# Substitutions in a minibinder against the protease Prp

A lone phenylalanine stands among glycines and aliphatic side chains on one helix of the binding site studied here. The site, mostly helical and edged by loops, belongs to the ribosomal processing cysteine protease Prp from Tissierellia bacterium. All structures and binding outcomes below came from computation, and none from experiment.

Target sequence: MIRVRMDMEDGYYRELKSTGHAMHSEEGTDIVCAGVSSLLYGVLNTLTEGLHLRVQKRIAHGRMIFRIIDEGWKSPSAQAVMKVALFGIRGLEREYPDHVSLEVRRLGKC

Starting binder, 74 residues: DDDIEEQKAAMEDMYEKAKKTKDKRHKRIFIFIFKLLRVLLKIMLKETKDEEEKKEVKEVLDLAEEMIKELESE

Predicted complex (target, then binder):
């Protein structure tokens, strides 16, 4: 089960955490893991290399966490990139409900 | 510190698996994922100023375009 959590602060996406993906080295990665990995690396790279935003990240065995720490985290461009992750993971969850779970958390007063 | 090569490797792995998928519904979701990746690559290409990085991003974008074309032709 791949679990993806996206956290909103002040009504804007700021952090993404993913666990339980990309770990089958002997049989190769299943296609759902490959899809999640492709999408999340694409989003992370676009935030850092495309938009030049400061992002705090930690990537380890079966886990990825990244948080936009740049002052521009609420910008339309940053939010559009984060929403690409949202739409892609939601699409995968709908097709593979037993393999992918998406949770969106709203932090703070709203 | 970012590694476009990891993104490319993951895309290639997904493409090889999607080519083997017989279920049209499953293939359509991965075409959708590739199209999202194409959007991200276009953003990176537009915003990247370094000539060497731009060339790397363009290579990956061209790859994504070809993968979409191949998957849709089935």

The binder met the target mainly through helices 1 and 2, with its Phe32 against that phenylalanine, the target's Phe87. Each variant was made from the running best, initially the starting design, and compared with it. Substituted residues always belong to the binder.

## Ile29 to Met

Ile29 to Met, in helix 2, was predicted to be neutral. Isoleucine had rested against the target's Gly91, Leu92 and Glu95. The more flexible methionine kept Leu92 and reached Ile31 and Tyr96 instead, while the binder's Phe30 lost Leu92 and Tyr96. Hydrophobic contact seemed merely redistributed, and Ile29 stayed.

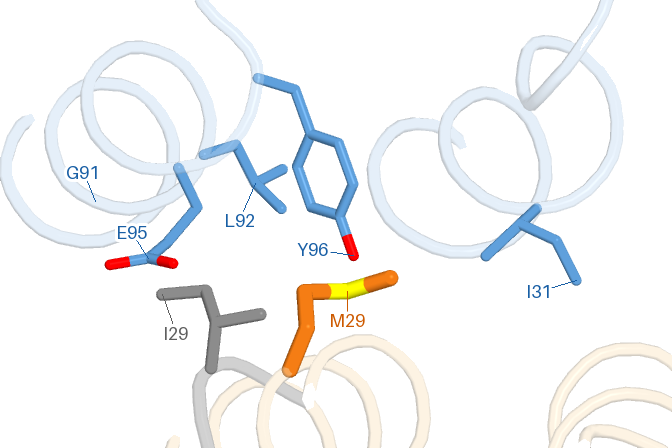
Ile29 to Met near the target's Ile31, Leu92 and Tyr96, with the old side chain gray, the new one orange and target residues blue. Throughout, dashed lines are the polar contacts of just the one model drawn; the description keeps to bonds found in a majority of the models.

## Met14 to Gln and Leu36 to Arg

With Met14 to Gln and Leu36 to Arg together, predicted binding was much weaker. In helix 1, glutamine traded methionine's contacts with the target's Ala34 and Gly35 for a hydrogen bond to Ser38. In helix 2, arginine kept the target's Val84 but exchanged Leu39 for Gly88. Both put polar groups on nonpolar surface, so either could have been responsible. Neither was kept.

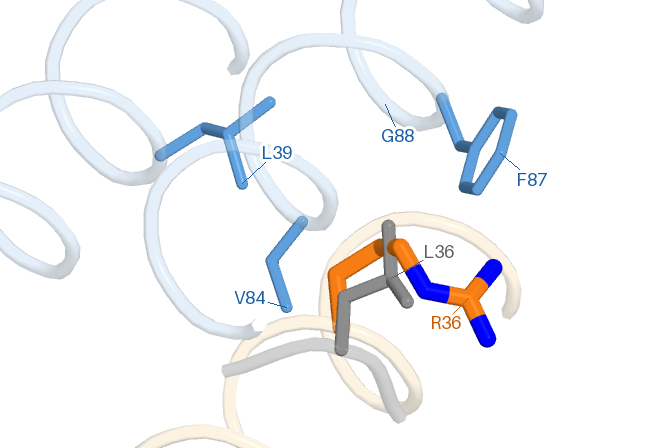
Leu36 to Arg among the target's Leu39, Val84, Phe87 and Gly88.

## Ile43 to His

Ile43 to His was predicted to diminish binding. This helix 2 isoleucine had leaned on the target's Thr46, whereas histidine touched Leu51 instead. A flat, polar ring was probably a poorer partner for the threonine's methyl group, and isoleucine was retained.

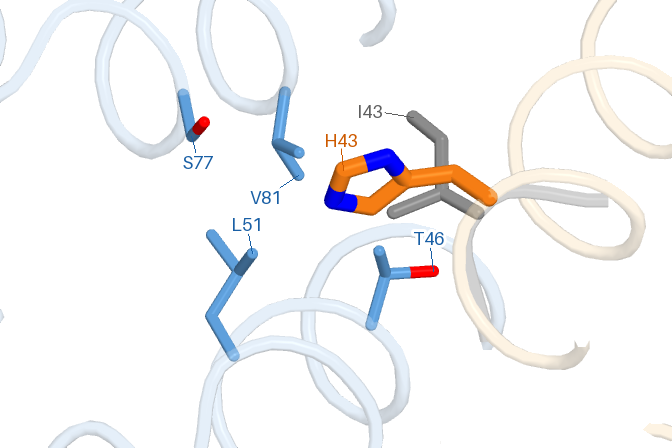
Ile43 to His beside the target's Thr46 and Leu51.

## Leu36 to Asp

Predicted affinity decreased sharply with Leu36 to Asp. Leucine had spanned the target's Leu39 and Val84, but the shorter aspartate reached only Val84. A carboxylate is costly to strip of water, and this patch offered no compensating charge. That reading also fitted the earlier arginine variant, though only here was position 36 changed alone. Leu36 remained.

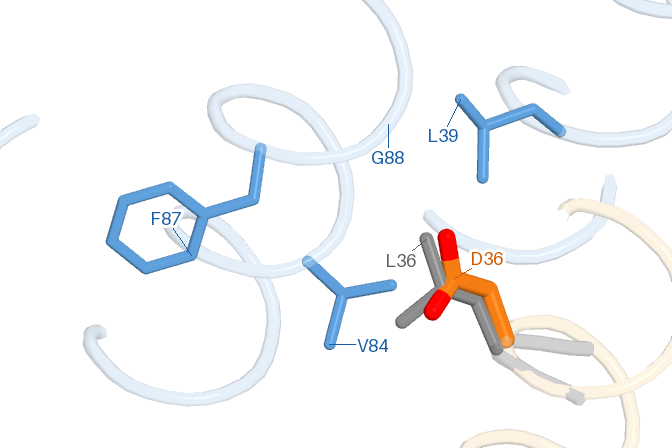
Leu36 to Asp near the target's Leu39 and Val84.

## Met14 to Pro

The Met14 to Pro variant was predicted to bind far worse. Proline held the target's Ala34 but lost Gly35, and farther along helix 1 the binder's Glu6 and Ala10 lost their packing against Tyr41 and Ser38. Lacking a backbone NH, proline may have distorted the helix as well as covering less surface. It was discarded.

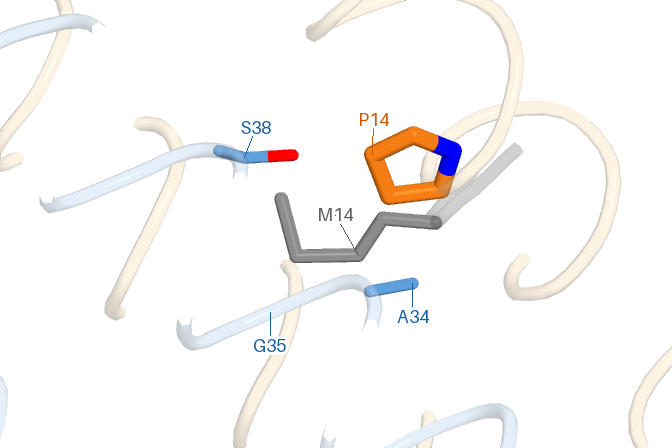
Met14 to Pro facing the target's Ala34, Gly35 and Ser38.

## Leu37 to Ile

Leu37 to Ile left predicted binding about the same. Both isomers lay against the target's Ser38 from helix 2, and isoleucine also touched Leu39. The position apparently accepted either branching pattern, and the running best kept leucine.

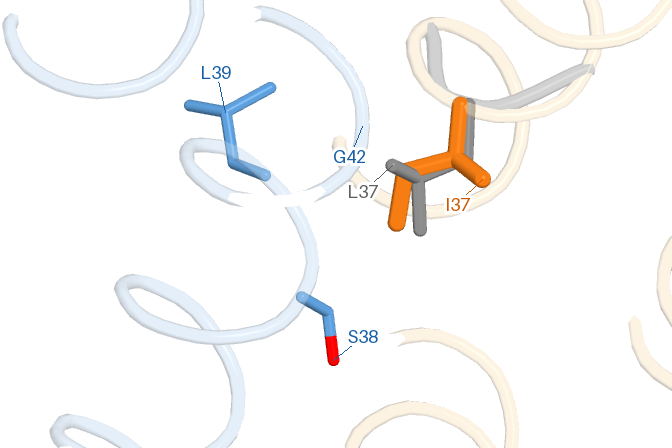
Leu37 to Ile beside the target's Ser38 and Leu39.

## Lys17 to His

Lys17 to His was predicted to be strongly deleterious. From helix 1, lysine had extended along the target's Asp30 and Ile31, while histidine retained only Ile31. No salt bridge had been modelled, but a long, positive side chain plausibly suited this acidic loop better than a mostly neutral ring. Lysine stayed.

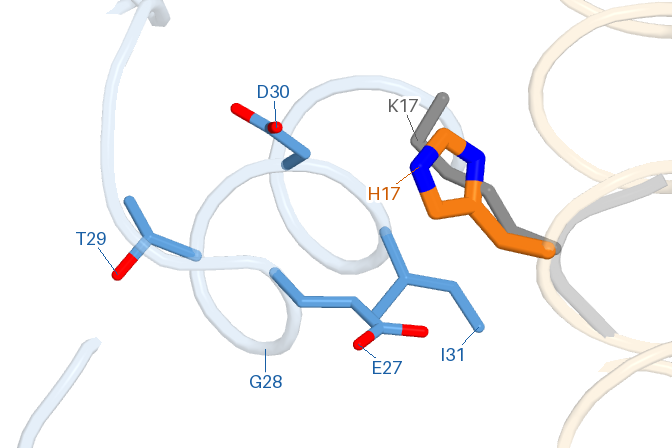
Lys17 to His near the target's Thr29, Asp30 and Ile31.

## Leu40 to Arg

Predicted binding was far weaker after Leu40 to Arg. The helix 2 leucine had nestled among the target's Gly42, Val43, Thr46, Val81 and Val84. The variant could not be placed reliably on the target, so its contacts were unknown. A long, charged side chain was presumably hard to fit into that largely nonpolar hollow, and it was dropped.

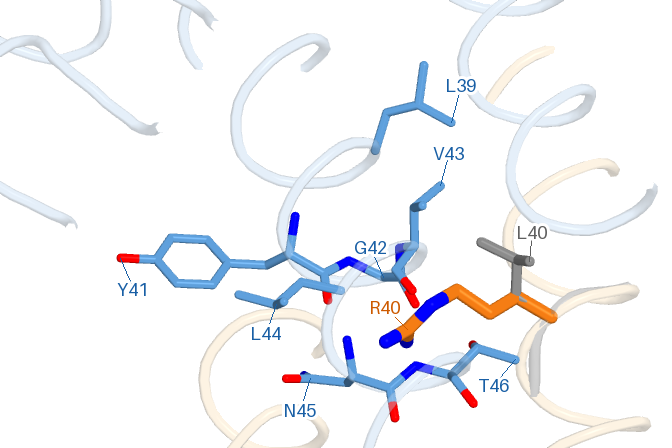
Leu40 to Arg, with the variant overlaid on the earlier design's pose, near the target's Gly42, Val43 and Thr46.

## Lys17 to Gln

Lys17 to Gln was predicted to diminish binding greatly. Glutamine still touched the target's Ile31 and formed hydrogen bonds to the backbone of Thr29 and Ile31, but it lost Asp30. Histidine had lost the same contact, suggesting that lysine's reach or charge mattered more than added hydrogen bonds. Lys17 was retained.

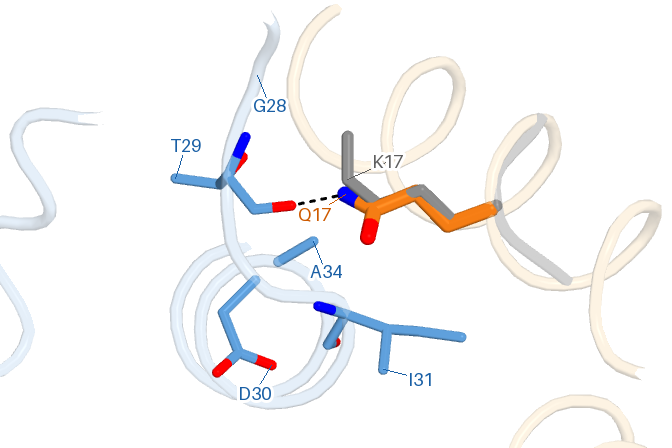
Lys17 to Gln alongside the target's Thr29, Asp30 and Ile31.

## Ala18 to Val and Arg25 to Glu

The pairing of Ala18 to Val with Arg25 to Glu was predicted to be neutral. In helix 1, valine settled against the target's Ile31, which alanine had only grazed. In helix 2, glutamate replaced a salt bridge to the target's Glu95 with a close approach of like charges. A gain may have offset a loss, or both may have mattered little. Neither was carried forward.

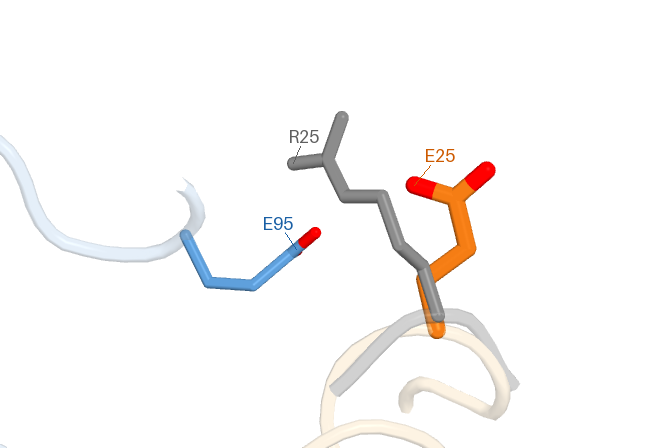
Arg25 to Glu opposite the target's Glu95.

## Gln7 to His and Phe30 to Tyr

Predicted affinity hardly changed with Gln7 to His and Phe30 to Tyr. In helix 1, histidine only brushed the target, giving up glutamine's packing against Gly42 and hydrogen bond to Asn45. In helix 2, tyrosine kept the target's Ile31 but lost Leu92 and Tyr96. The binder also shifted on the target, and the contacts did not explain why these losses were tolerated. The running best stood.

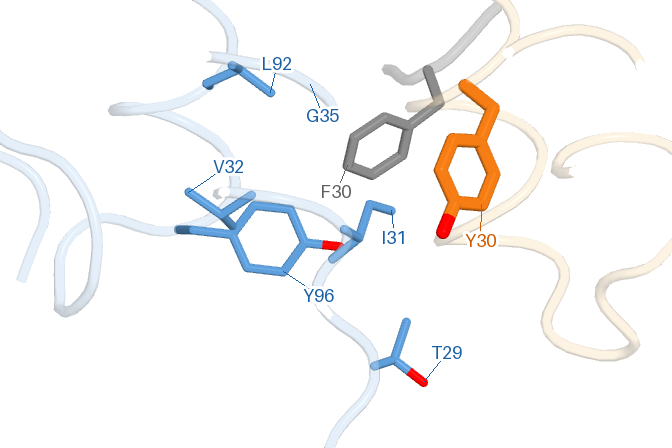
Phe30 to Tyr near the target's Ile31, Leu92 and Tyr96.

## Met44 to Thr

Met44 to Thr was predicted to boost binding. Methionine, late in helix 2, had lain across the target's Asn45, Thr46 and Gly50, whereas threonine sat against Glu49 and Gly50. The binder's Asp13 also gained contact with the target's Ala34. A compact side chain may have let the helices seat more comfortably on this fairly polar surface. The variant became the running best.

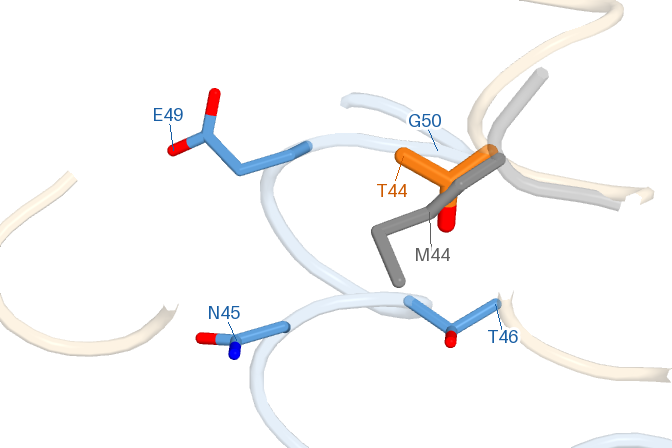
Met44 to Thr among the target's Asn45, Thr46, Glu49 and Gly50.

## His26 to Arg

Predicted affinity increased with His26 to Arg, near the start of helix 2. Arginine preserved histidine's contact with the target's Tyr96 and added a hydrogen bond to the backbone of Glu95. The neighboring binder Arg25 also regained its salt bridge to Glu95. A long, positive hydrogen-bond donor seemed well matched to this acidic helix end, and Arg26 joined Thr44 in the running best.

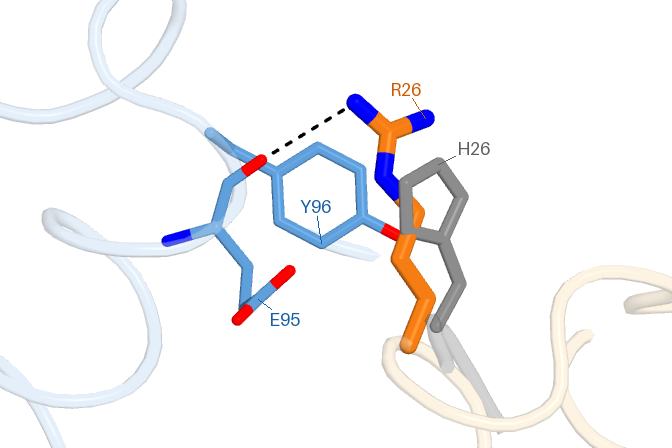
His26 to Arg beside the target's Glu95 and Tyr96.

## Thr44 to Gln

The Thr44 to Gln variant was predicted to bind worse. Glutamine left the target's Glu49 and Gly50 for Asn45 and Thr46, much as methionine had been placed, and hydrogen-bonded to Thr46. The binder's Leu40 lost contact with the target's Val81. Since both longer residues trailed threonine, compactness seemed more important than polarity alone. Thr44 was kept.

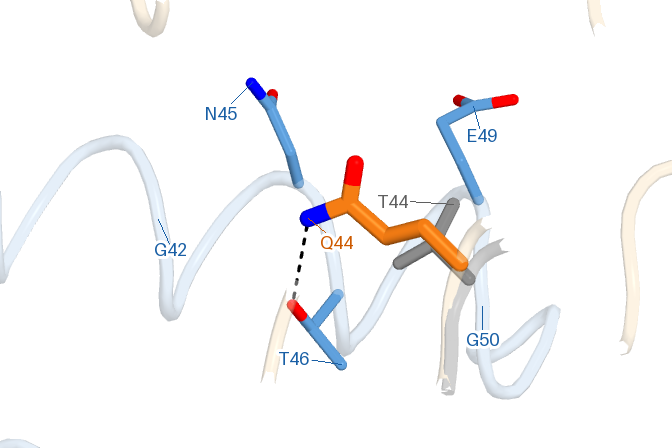
Thr44 to Gln near the target's Asn45, Thr46, Glu49 and Gly50.

## Lys49 to Arg

Lys49 to Arg, in the loop after helix 2, was predicted to be neutral. Lysine had no persistent partner, while arginine reached the target's His52. A contact from an exposed loop probably contributed little, and it was not adopted.

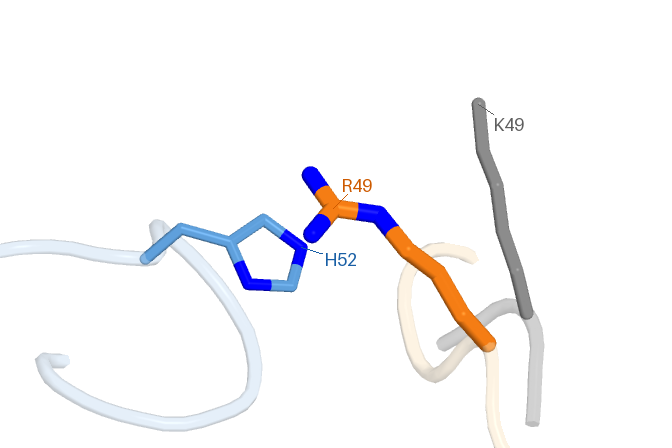
Lys49 to Arg next to the target's His52.

## Glu53 to Phe

Predicted binding was essentially unchanged by Glu53 to Phe in helix 3. Glutamate had sat close to the like-charged Glu49 of the target, and phenylalanine rested against that residue instead. Water may already have screened the repulsion, leaving little to gain. Glu53 stayed.

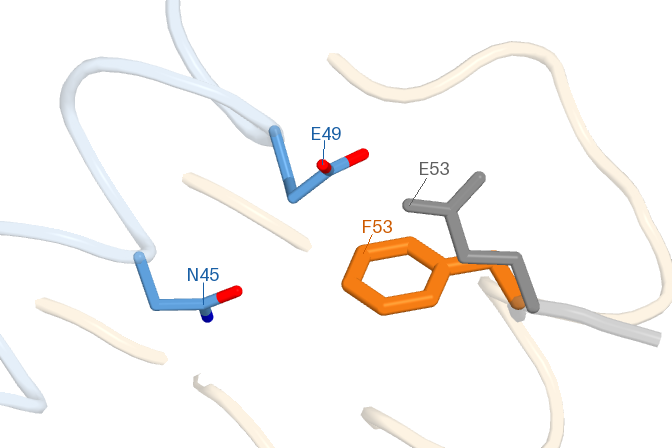
Glu53 to Phe near the target's Asn45 and Glu49.

## Ile4 to Leu and Glu47 to Gly

With Ile4 to Leu and Glu47 to Gly, predicted binding was stronger. In helix 1, leucine skimmed the target's Asn45 just as isoleucine had. At the end of helix 2, glycine gave up glutamate's contact with the target's Gly50 but kept the backbone hydrogen bond to His52. Elsewhere, the binder's Leu36 regained the target's Leu39, and Leu40 formed a backbone hydrogen bond to Thr46 while losing Val81.

Removing bulk and negative charge near the target's Glu49 may have helped, but neither substitution was tested alone. Both entered the running best.

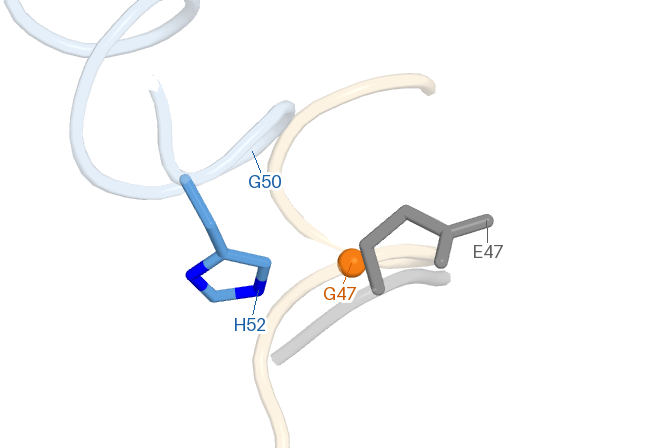
Glu47 to Gly beside the target's Gly50 and His52.

## Phe30 to Leu

Phe30 to Leu made little difference to predicted affinity. Phenylalanine had touched the target's Ile31, Leu92 and Tyr96, while leucine, like tyrosine earlier, kept only Ile31. Covering that residue may have been enough. Phe30 remained.

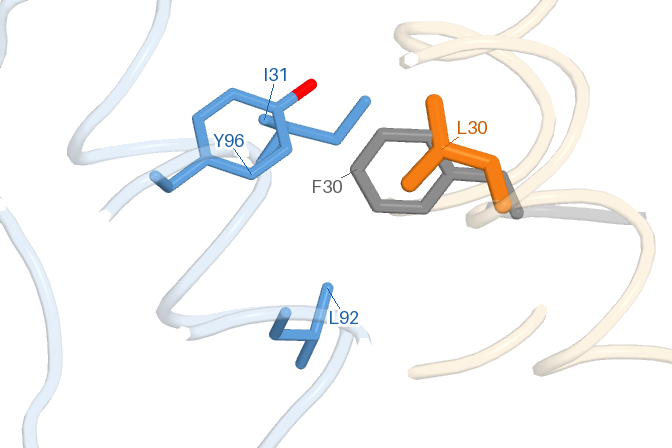
Phe30 to Leu among the target's Ile31, Leu92 and Tyr96.

## Gln7 to Asp

Gln7 to Asp was predicted to be highly deleterious. By this stage glutamine lay against the target's Tyr41 and Gly42, and aspartate kept only Tyr41. The binder's Asp3 also lost Tyr41. Histidine had been tolerated here in a paired variant despite scant contact, so the likelier problem was a negative charge close to the target helix. Gln7 was retained.

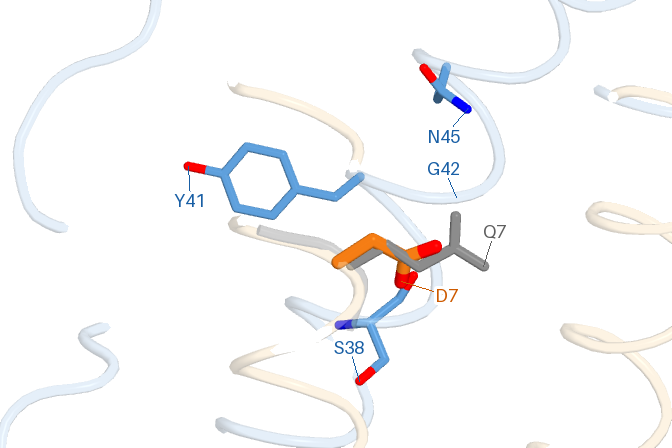
Gln7 to Asp near the target's Tyr41, Gly42 and Asn45.

## The best design

The best design carried Ile4 to Leu, His26 to Arg, Met44 to Thr and Glu47 to Gly. It was predicted to bind far better than the start, with a confidently modelled interface.

Final sequence: DDDLEEQKAAMEDMYEKAKKTKDKRRKRIFIFIFKLLRVLLKITLKGTKDEEEKKEVKEVLDLAEEMIKELESE

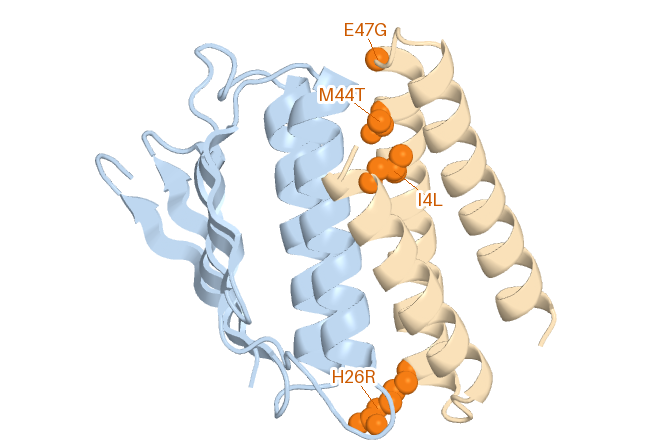
The final complex, with the target pale blue, the binder pale orange and side chains differing from the start as orange spheres.

## What the predictions favor

The predictions favored a hydrophobic face on helix 2, with binder Leu36, Leu40 and Ile43 covering the target's Leu39, Val43, Thr46 and Val84. Binder Phe32 and Ile33 extended that face toward Phe87 and Leu92 but were never varied. Positions 29, 30 and 37 tolerated the other hydrophobic residues tried.

On helix 1, the models preferred Met14 over the target's Ala34 and Gly35, a long, positive Lys17 by Asp30, and an uncharged residue at position 7. Toward the ends of helix 2, they favored Arg26 by the target's Glu95 and Tyr96, a compact Thr44 by Glu49 and Gly50, and Gly47 as tested together with Leu4.

The predictions argued against charge at binder positions 36 and 40, aspartate at 7, proline at 14, histidine at 43, and histidine or glutamine at 17. An added hydrogen bond did not make up for a lost fit at 17 or 44, and new peripheral contacts at 49 and 53 brought no clear predicted gain.